Target, an efflux RND transporter periplasmic adaptor subunit from Prosthecochloris: MAVSFCLVLGACHGGGESLPSAAHDVVRAETDGVAEALQVVRPGGEDVIAVPSSAVFMRGQLEGLQVLGPDGAMSVRWVRTGSEMDGTVAVLSGLDAGEIVVVPYDPSLEEGDLVTPKQ

Starting design, an 84-residue minibinder: QREARFKFSGEEELEFMKRMLRTFEYAEEKGLDLGPDYKKIKRKVLKLLKEFEKNGSFDISEEDLDAMLRKYNEVERAIEKARQ

In silico complex, binder last:
């Protein structure tokens, strides 16, 4: 029987929607600013990655950052933070030095938006 | 004071866990090297997701959350490197 178009359905659906970036509708957006995550040594000698405190937002118990990839695509990064000092907060896990975060947190941005800083 | 570490019960937390799992599975499908601890971490993610779906919440220790976040970051970087 050659009504085999059950085979033509192509089980290829699985690849497209699981791409972590660029696979969805792209919205271009501007944000007020960005900051680079900096490796800093705090008073007392503790070596931490720090971001401006205003970059961090809460969703329930989750702490998040809006991280920009090399192409400007924003993704929400689930992080754990430590102490705040002088307007910055330590990021204890979930972020590497040199990554770019949106500052301040911008609730109008969505995952995958291509983000450029204003000026 | 004993905070039950991090109790997660919100829809955003659930969707983030599901996204993490899909990202892991994408990386597996691409044959990326995910490290020797990957299987243990994925198993824990699956367990927590099942607990959330069953109970409406889960608790996660600080150590497990840190390991999970580190692995997720590693896997995302491996995917990005492989696309170049």
């Amino acid at each position: 029987m050659a009504v085999s178009f059950c085979l033509v359905l192509g089980a290829c659906h699985g690849g497209g929607e699981s791409l972590p970036s660029a696979a969805h509708d792209v919205v271009r957006a501007e944000t007020d600013g960005v900051a680079e995550a900096l490796q800093v040594v705090r008073p007392g000698g503790e070596d931490v990655i720090a971001v401006p405190s205003s970059a961090v937002f809460m969703r329930g118990q989750l702490e998040g950052l809006q991280v920009l990839g090399p192409d400007g695509a924003m993704s929400v990064r689930w992080v754990r933070t430590g102490s705040e000092m002088d307007g910055t907060v330590a990021v204890l896990s979930g972020l590497d030095a040199g990554e770019i975060v949106v500052v301040p947190y911008d609730p109008s941005l969505e995952e995958g938006d291509l983000v450029t800083p204003k000026q | 004071q004993r905070e039950a570490r991090f109790k997660f019960s919100g829809e955003e937390e659930l969707e983030f866990m599901k996204r993490m799992l899909r990202t892991f599975e994408y990386a597996e499908e691409k044959g990326l090297d995910l490290g020797p601890d990957y299987k243990k971490i994925k198993r824990k993610v699956l367990k927590l997701l099942k607990e959330f779906e069953k109970n409406g919440s889960f608790d996660i220790s600080e150590e497990d959350l840190d390991a999970m976040l580190r692995k997720y970051n590693e896997v995302e970087r491996a995917i990005e490197k492989a696309r170049q």

The site centred on a target strand running through V76, R77, W78, V79 and R80, flanked by target residues R59 to L62 and by a stretch carrying S93, G94 and the acidic D96 and E99. All structures and binding changes here came from computational predictions of each interface, not from measurements. Substitutions always refer to the binder, and the baseline is the best design at the time.

The first variant carried R83->V in helix 3 of the starting design, which could not be reliably placed on the target. Predicted binding was on a par with the baseline. V83 found no lasting partner and was not kept.

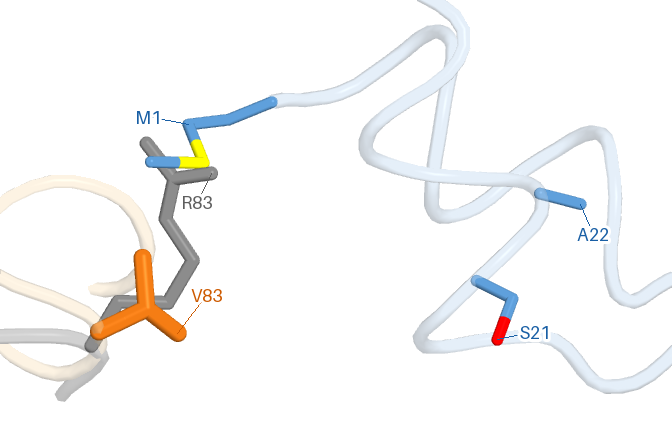
R83->V with target M1, S21 and A22, showing the old side chain in gray, the new in orange and target residues in blue. Throughout, dashed lines are the polar contacts of just the one model drawn; the text goes by what most predictions agree on, which may be fewer bonds.

F16->Y in helix 1 was combined with N73->Q, R77->Y and I79->V in helix 3, all at positions without defined contacts. This variant ranked below the baseline in predicted binding. Its placement was also uncertain, leaving no structural explanation.

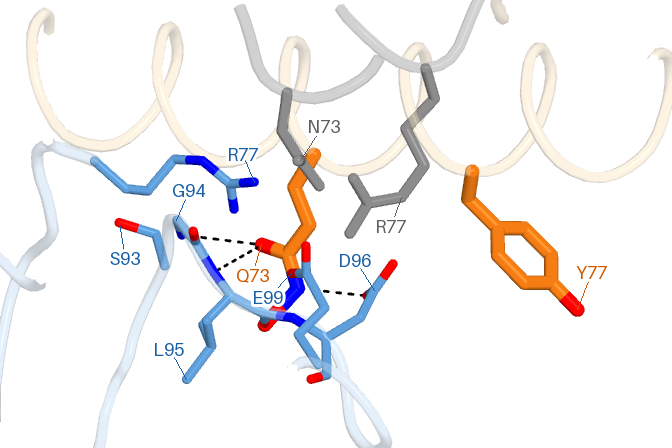
N73->Q and R77->Y with target R77, S93 to D96, and E99.

G10->E in a loop and R70->N in helix 3 likewise had no earlier contacts to go by. The variant was predicted to be a stronger binder and became the baseline. It took up a defined position, with N70 against target S93 and hydrogen-bonded to the target G94 backbone, while E10 grazed target G60. A short polar side chain may have suited that backbone better than arginine, although neither substitution was tested alone.

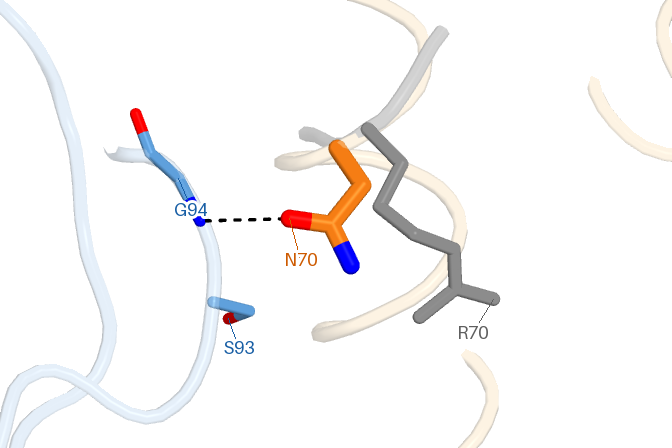
R70->N with target S93 and G94.

N73->A removed a helix 3 amide that lay against target R77 and G94, hydrogen-bonding to the former and to the backbone of the latter. Predicted recognition improved greatly, and A73 was carried forward. The binder shifted, with alanine still touching both residues. The smaller side chain probably allowed a fit worth more than the lost hydrogen bonds, and alanine also favors helices.

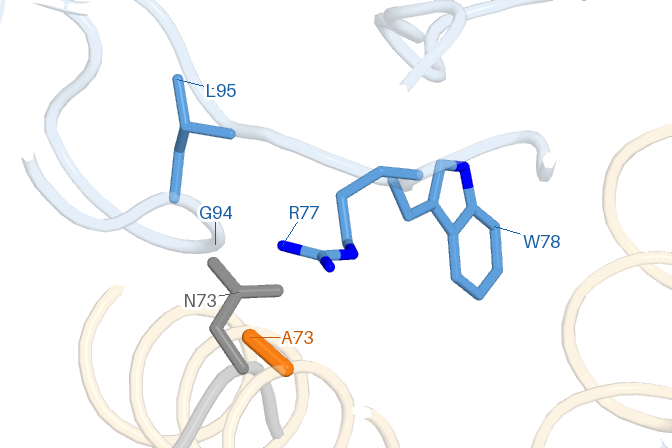
N73->A with target R77, W78, G94 and L95.

N70->D put a charge on the residue that met target S93 and G94. Computed affinity held at baseline, and N70 stayed. Aspartate reproduced both the packing and the backbone hydrogen bond, suggesting that size and hydrogen bonding mattered more here than neutrality.

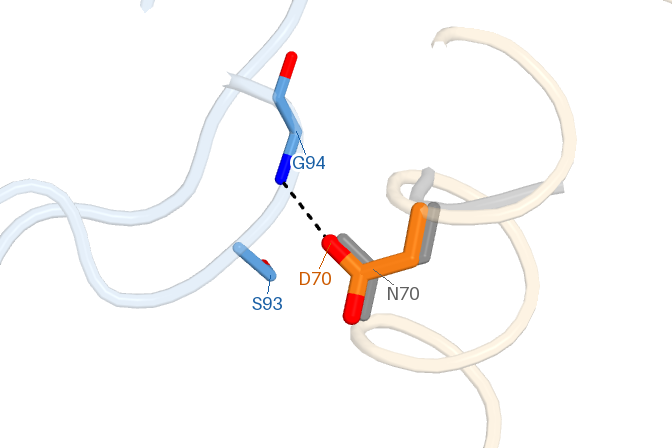
N70->D with target S93 and G94.

F16->L and A73->G trimmed side chains that rested on target L62 and W78, and on target R77 and G94, respectively. Predicted binding dropped. L16 no longer reached the tryptophan, G73 only brushed its partners, and binder F6 lost target R80. Thinner packing at either position could have been responsible.

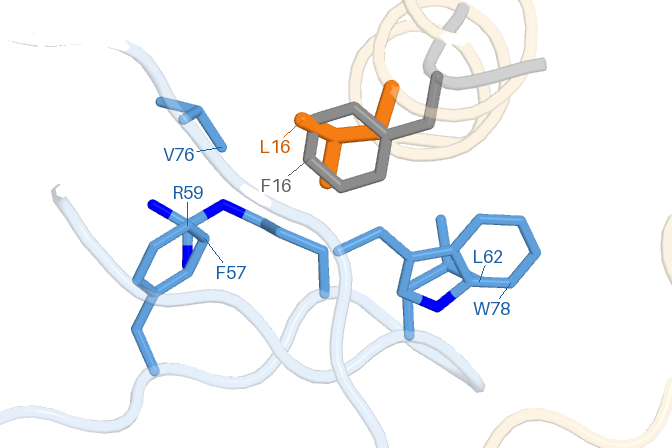
F16->L with target F57, R59, L62, V76 and W78.

E13->K and R19->L altered helix 1, where E13 touched target L62 and hydrogen-bonded to the target Q61 backbone, and R19 formed a salt bridge with target E111. The result was a large predicted loss against the baseline, with no reliable placement. Lysine cannot accept a hydrogen bond as glutamate does, and leucine cannot pair with an acid, so either may have removed an anchor.

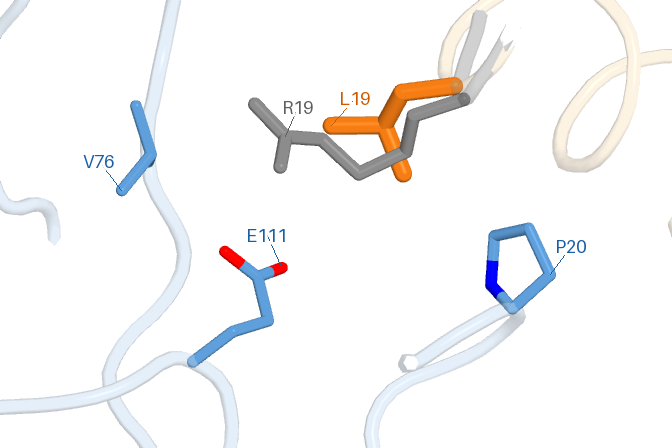
R19->L, overlaid on the earlier design's pose, with target P20, V76 and E111.

L69->F enlarged a helix 3 residue nestled against target W78, V79, R80 and S93. The variant ranked far below the baseline in predicted binding. No dependable complex emerged, so a poor fit of the rigid ring in this setting remained only a guess.

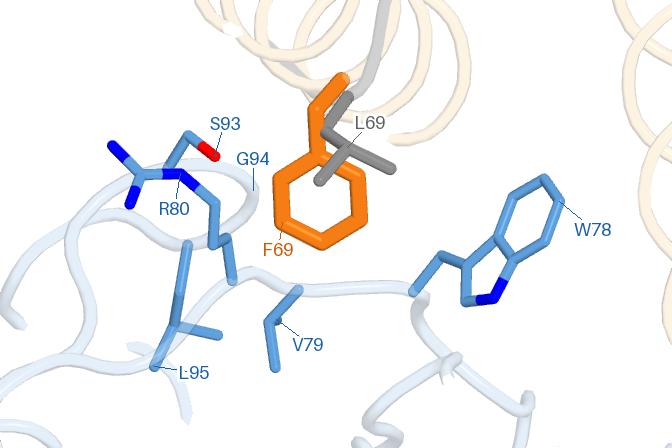
L69->F, overlaid on the earlier design's pose, with target W78 to R80 and S93 to L95.

E76->Q neutralized a helix 3 residue that formed a salt bridge with target R77. The variant was modelled as a stronger binder and became the baseline. Q76 hydrogen-bonded to both target R77 and the target V76 backbone, and binder Y72 gained contact with target W78. Unlike a carboxylate, an amide can donate as well as accept hydrogen bonds. That plausibly outweighed both the lost bridge and a new close approach between binder R77 and target R77.

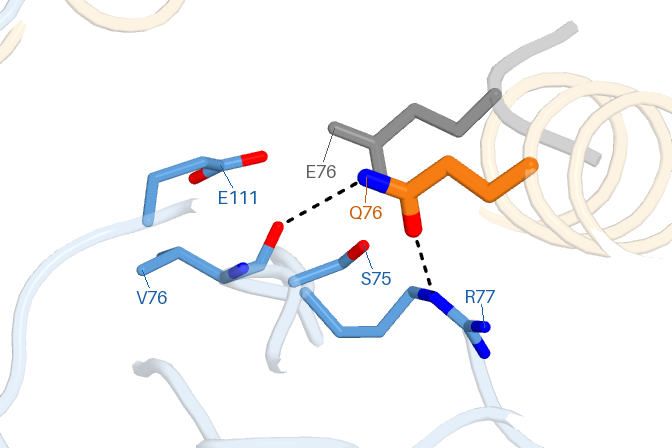
E76->Q with target S75, V76, R77 and E111.

E12->H was paired with R77->Q. In helix 1, E12 touched target R59 and hydrogen-bonded to the target G60 backbone, while binder R77 bridged target D96 and E99. Predicted recognition was essentially unaltered, and neither was kept. In a shifted pose, H12 retained only target R59, and Q77 hydrogen-bonded to target D96. Relief from repulsion by target R77 may have offset the lost salt bridges.

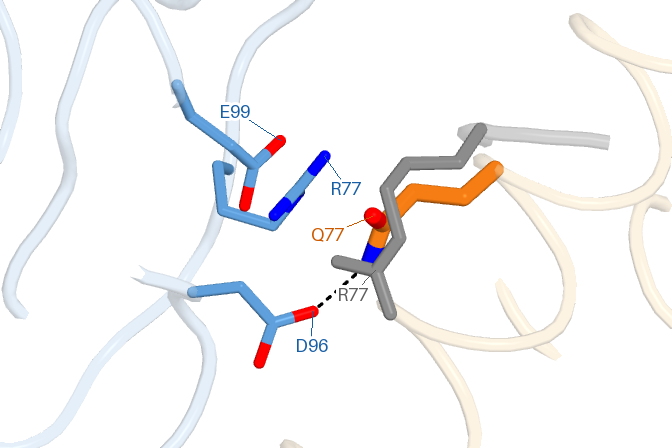
R77->Q with target R77, D96 and E99.

D66->E lengthened a helix 3 acid that paired with target R80 and hydrogen-bonded to target S93. This lowered predicted affinity. E66 still touched both but made neither polar interaction, and binder L69 lost target S93. The extra methylene apparently carried the carboxylate out of position.

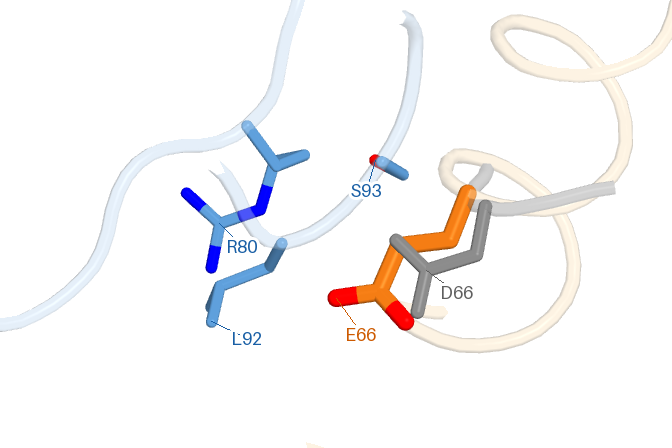
D66->E with target R80, L92 and S93.

E62->Y and L69->Y replaced, respectively, another helix 3 salt bridge to target R80 and the leucine on target W78 to R80 and S93. Predicted binding stayed level, and the baseline stood. Y62 lay against target R80 without the bridge, and Y69 kept the leucine's partners. A ring could therefore fit at position 69, at least alongside Y62; the contacts did not explain why phenylalanine had fared so differently.

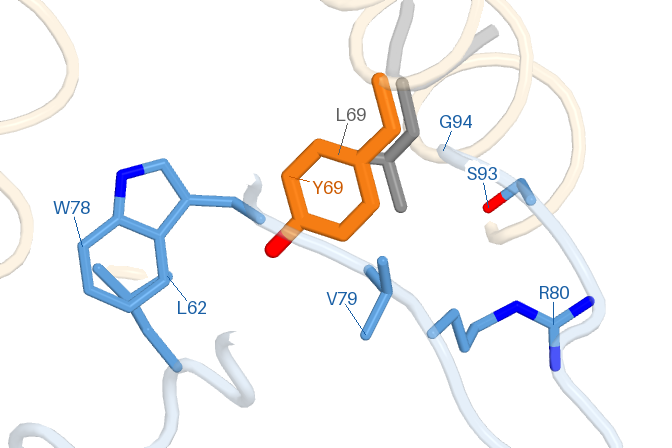
L69->Y with target L62, W78 to R80, S93 and G94.

E62->F, D66->E, R77->K and Q84->R came together. Both acids had paired with target R80, binder R77 with target D96 and E99, and the terminal Q84 had touched target P70. The outcome was a large predicted loss, and the binder could no longer be placed with confidence. Disturbing both partners of target R80 was a plausible cause, since D66->E alone had been unfavorable.

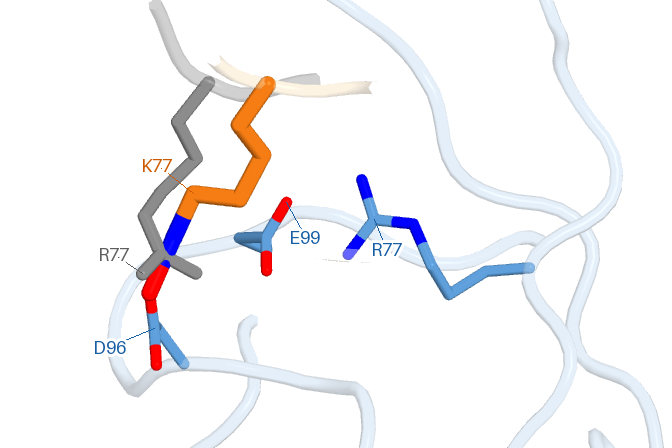
R77->K with target R77, D96 and E99.

Another variant combined E12->D, A73->K, R77->E and R83->K. The old residues had met, in order, target R59 and G60, R77 and G94, D96 and E99, and D71. It ranked far below the baseline in modelled binding. The binder moved, and although K73 bridged to target D96, E77 faced the like charges of target D96 and E99, and K83 lacked the salt bridge to target D71. Repulsion and added bulk at position 73 probably both contributed.

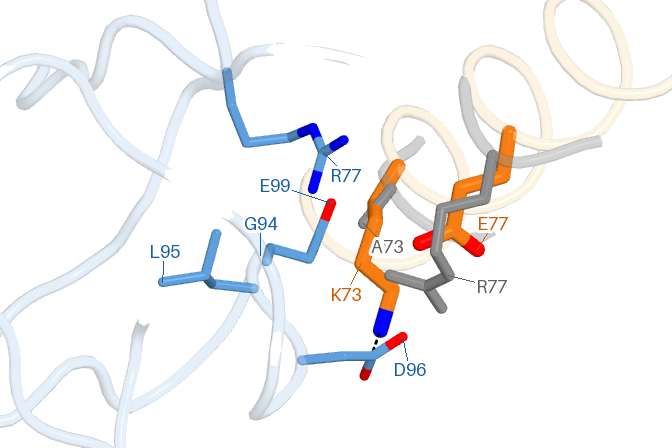
A73->K and R77->E with target R77, G94 to D96, and E99.

K40->R in helix 2 accompanied L65->W, E74->R and E80->A in helix 3. K40 and E74 had no stable partners, L65 touched target W78, and E80 lay on target G69 near the acidic target D71. The variant was predicted to bind more strongly, and all four were kept. W65 reached target L62, A80 skimmed target G69 and P70, and binder Y26 gained target L19, while R40 and R74 remained unengaged. Removing the repulsion between acids and adding a large ring may have outweighed some lost packing elsewhere, but no substitution was isolated.

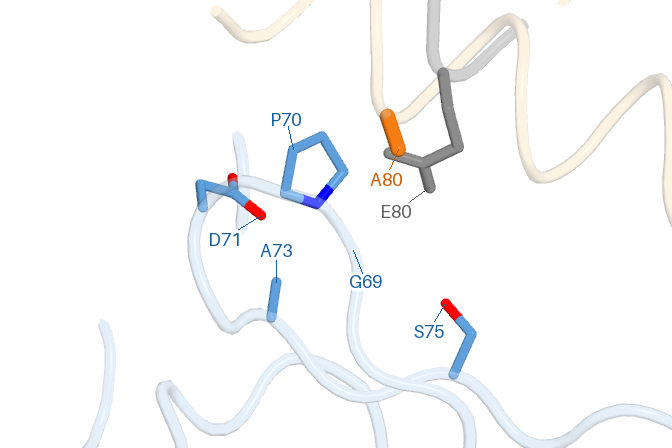
E80->A with target G69, P70, D71, A73 and S75.

R77->A and A80->I replaced the arginine bridging target D96 and E99 and the alanine beside target G69 and P70. Predicted recognition deteriorated. I80 rested on target P70, but A77 made no stable contact and binder Q76 lost its backbone hydrogen bond. New salt bridges from binder R19 to target E111 and binder R74 to target D96 apparently did not compensate.

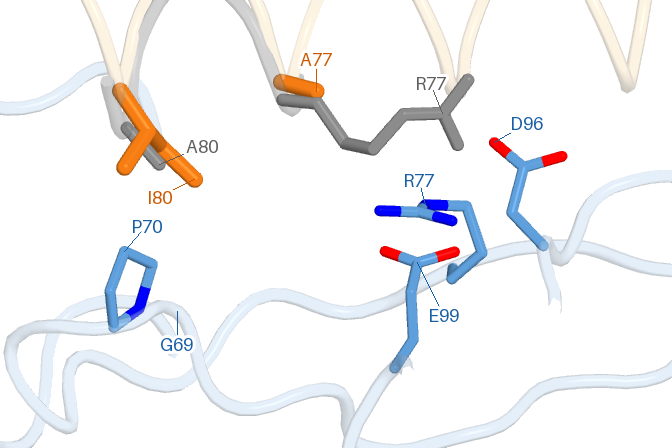
R77->A and A80->I with target G69, P70, R77, D96 and E99.

N70->Y placed a ring where asparagine touched target S93 and bonded to the target G94 backbone. It lowered computed affinity. Y70 made only glancing contact with target S93, G94 and D96, consistent with a need for a short hydrogen-bonding side chain.

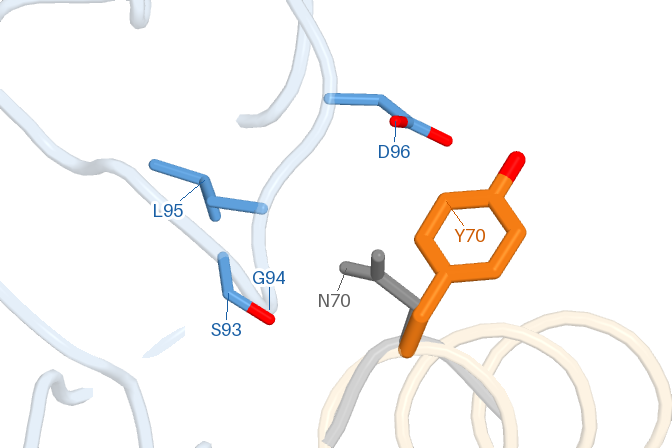
N70->Y with target S93, G94, L95 and D96.

The best design carried G10->E, K40->R, L65->W, R70->N, N73->A, E74->R, E76->Q and E80->A. It had a confidently modelled interface and was predicted to bind far better than the start.

Final sequence: QREARFKFSEEEELEFMKRMLRTFEYAEEKGLDLGPDYKRIKRKVLKLLKEFEKNGSFDISEEDWDAMLNKYARVQRAIAKARQ

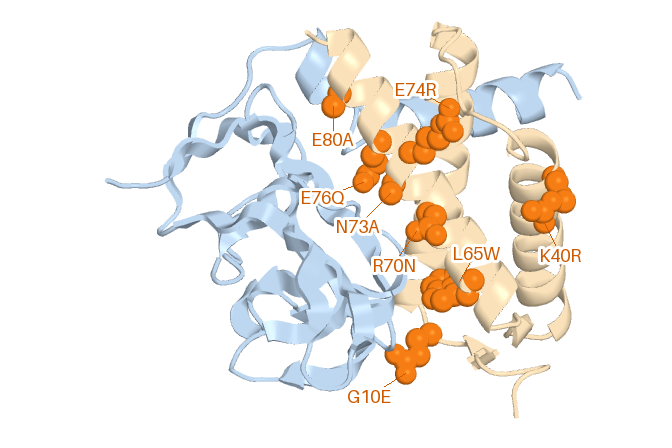
The final complex, with the target pale blue, the binder pale orange and side chains that differ from the start as orange spheres.

Overall, the predictions favored binder helix 3 lying along the target's V76 to R80 strand. The clearest preferences were alanine at binder position 73, against target R77 and G94, and glutamine at 76, reaching the target backbone. They also favored aspartate at 66 for target R80 and S93, and asparagine or aspartate at 70 for target G94. Binder L69 supplied central packing, with tyrosine tolerated alongside Y62.

Evidence from combined substitutions was less direct. It supported binder E13 near target Q61, aromatic residues at 16 and 65 near target L62, a small neutral residue at 80, and arginine or glutamine at 77 facing target D96. Binder E62 and R83 added salt bridges to target R80 and D71. The predictions argued against a longer acid at 66, phenylalanine at 69 and tyrosine at 70, and more tentatively against glycine or bulk at 73, an acid or alanine at 77, and replacing binder E13 and R19 together.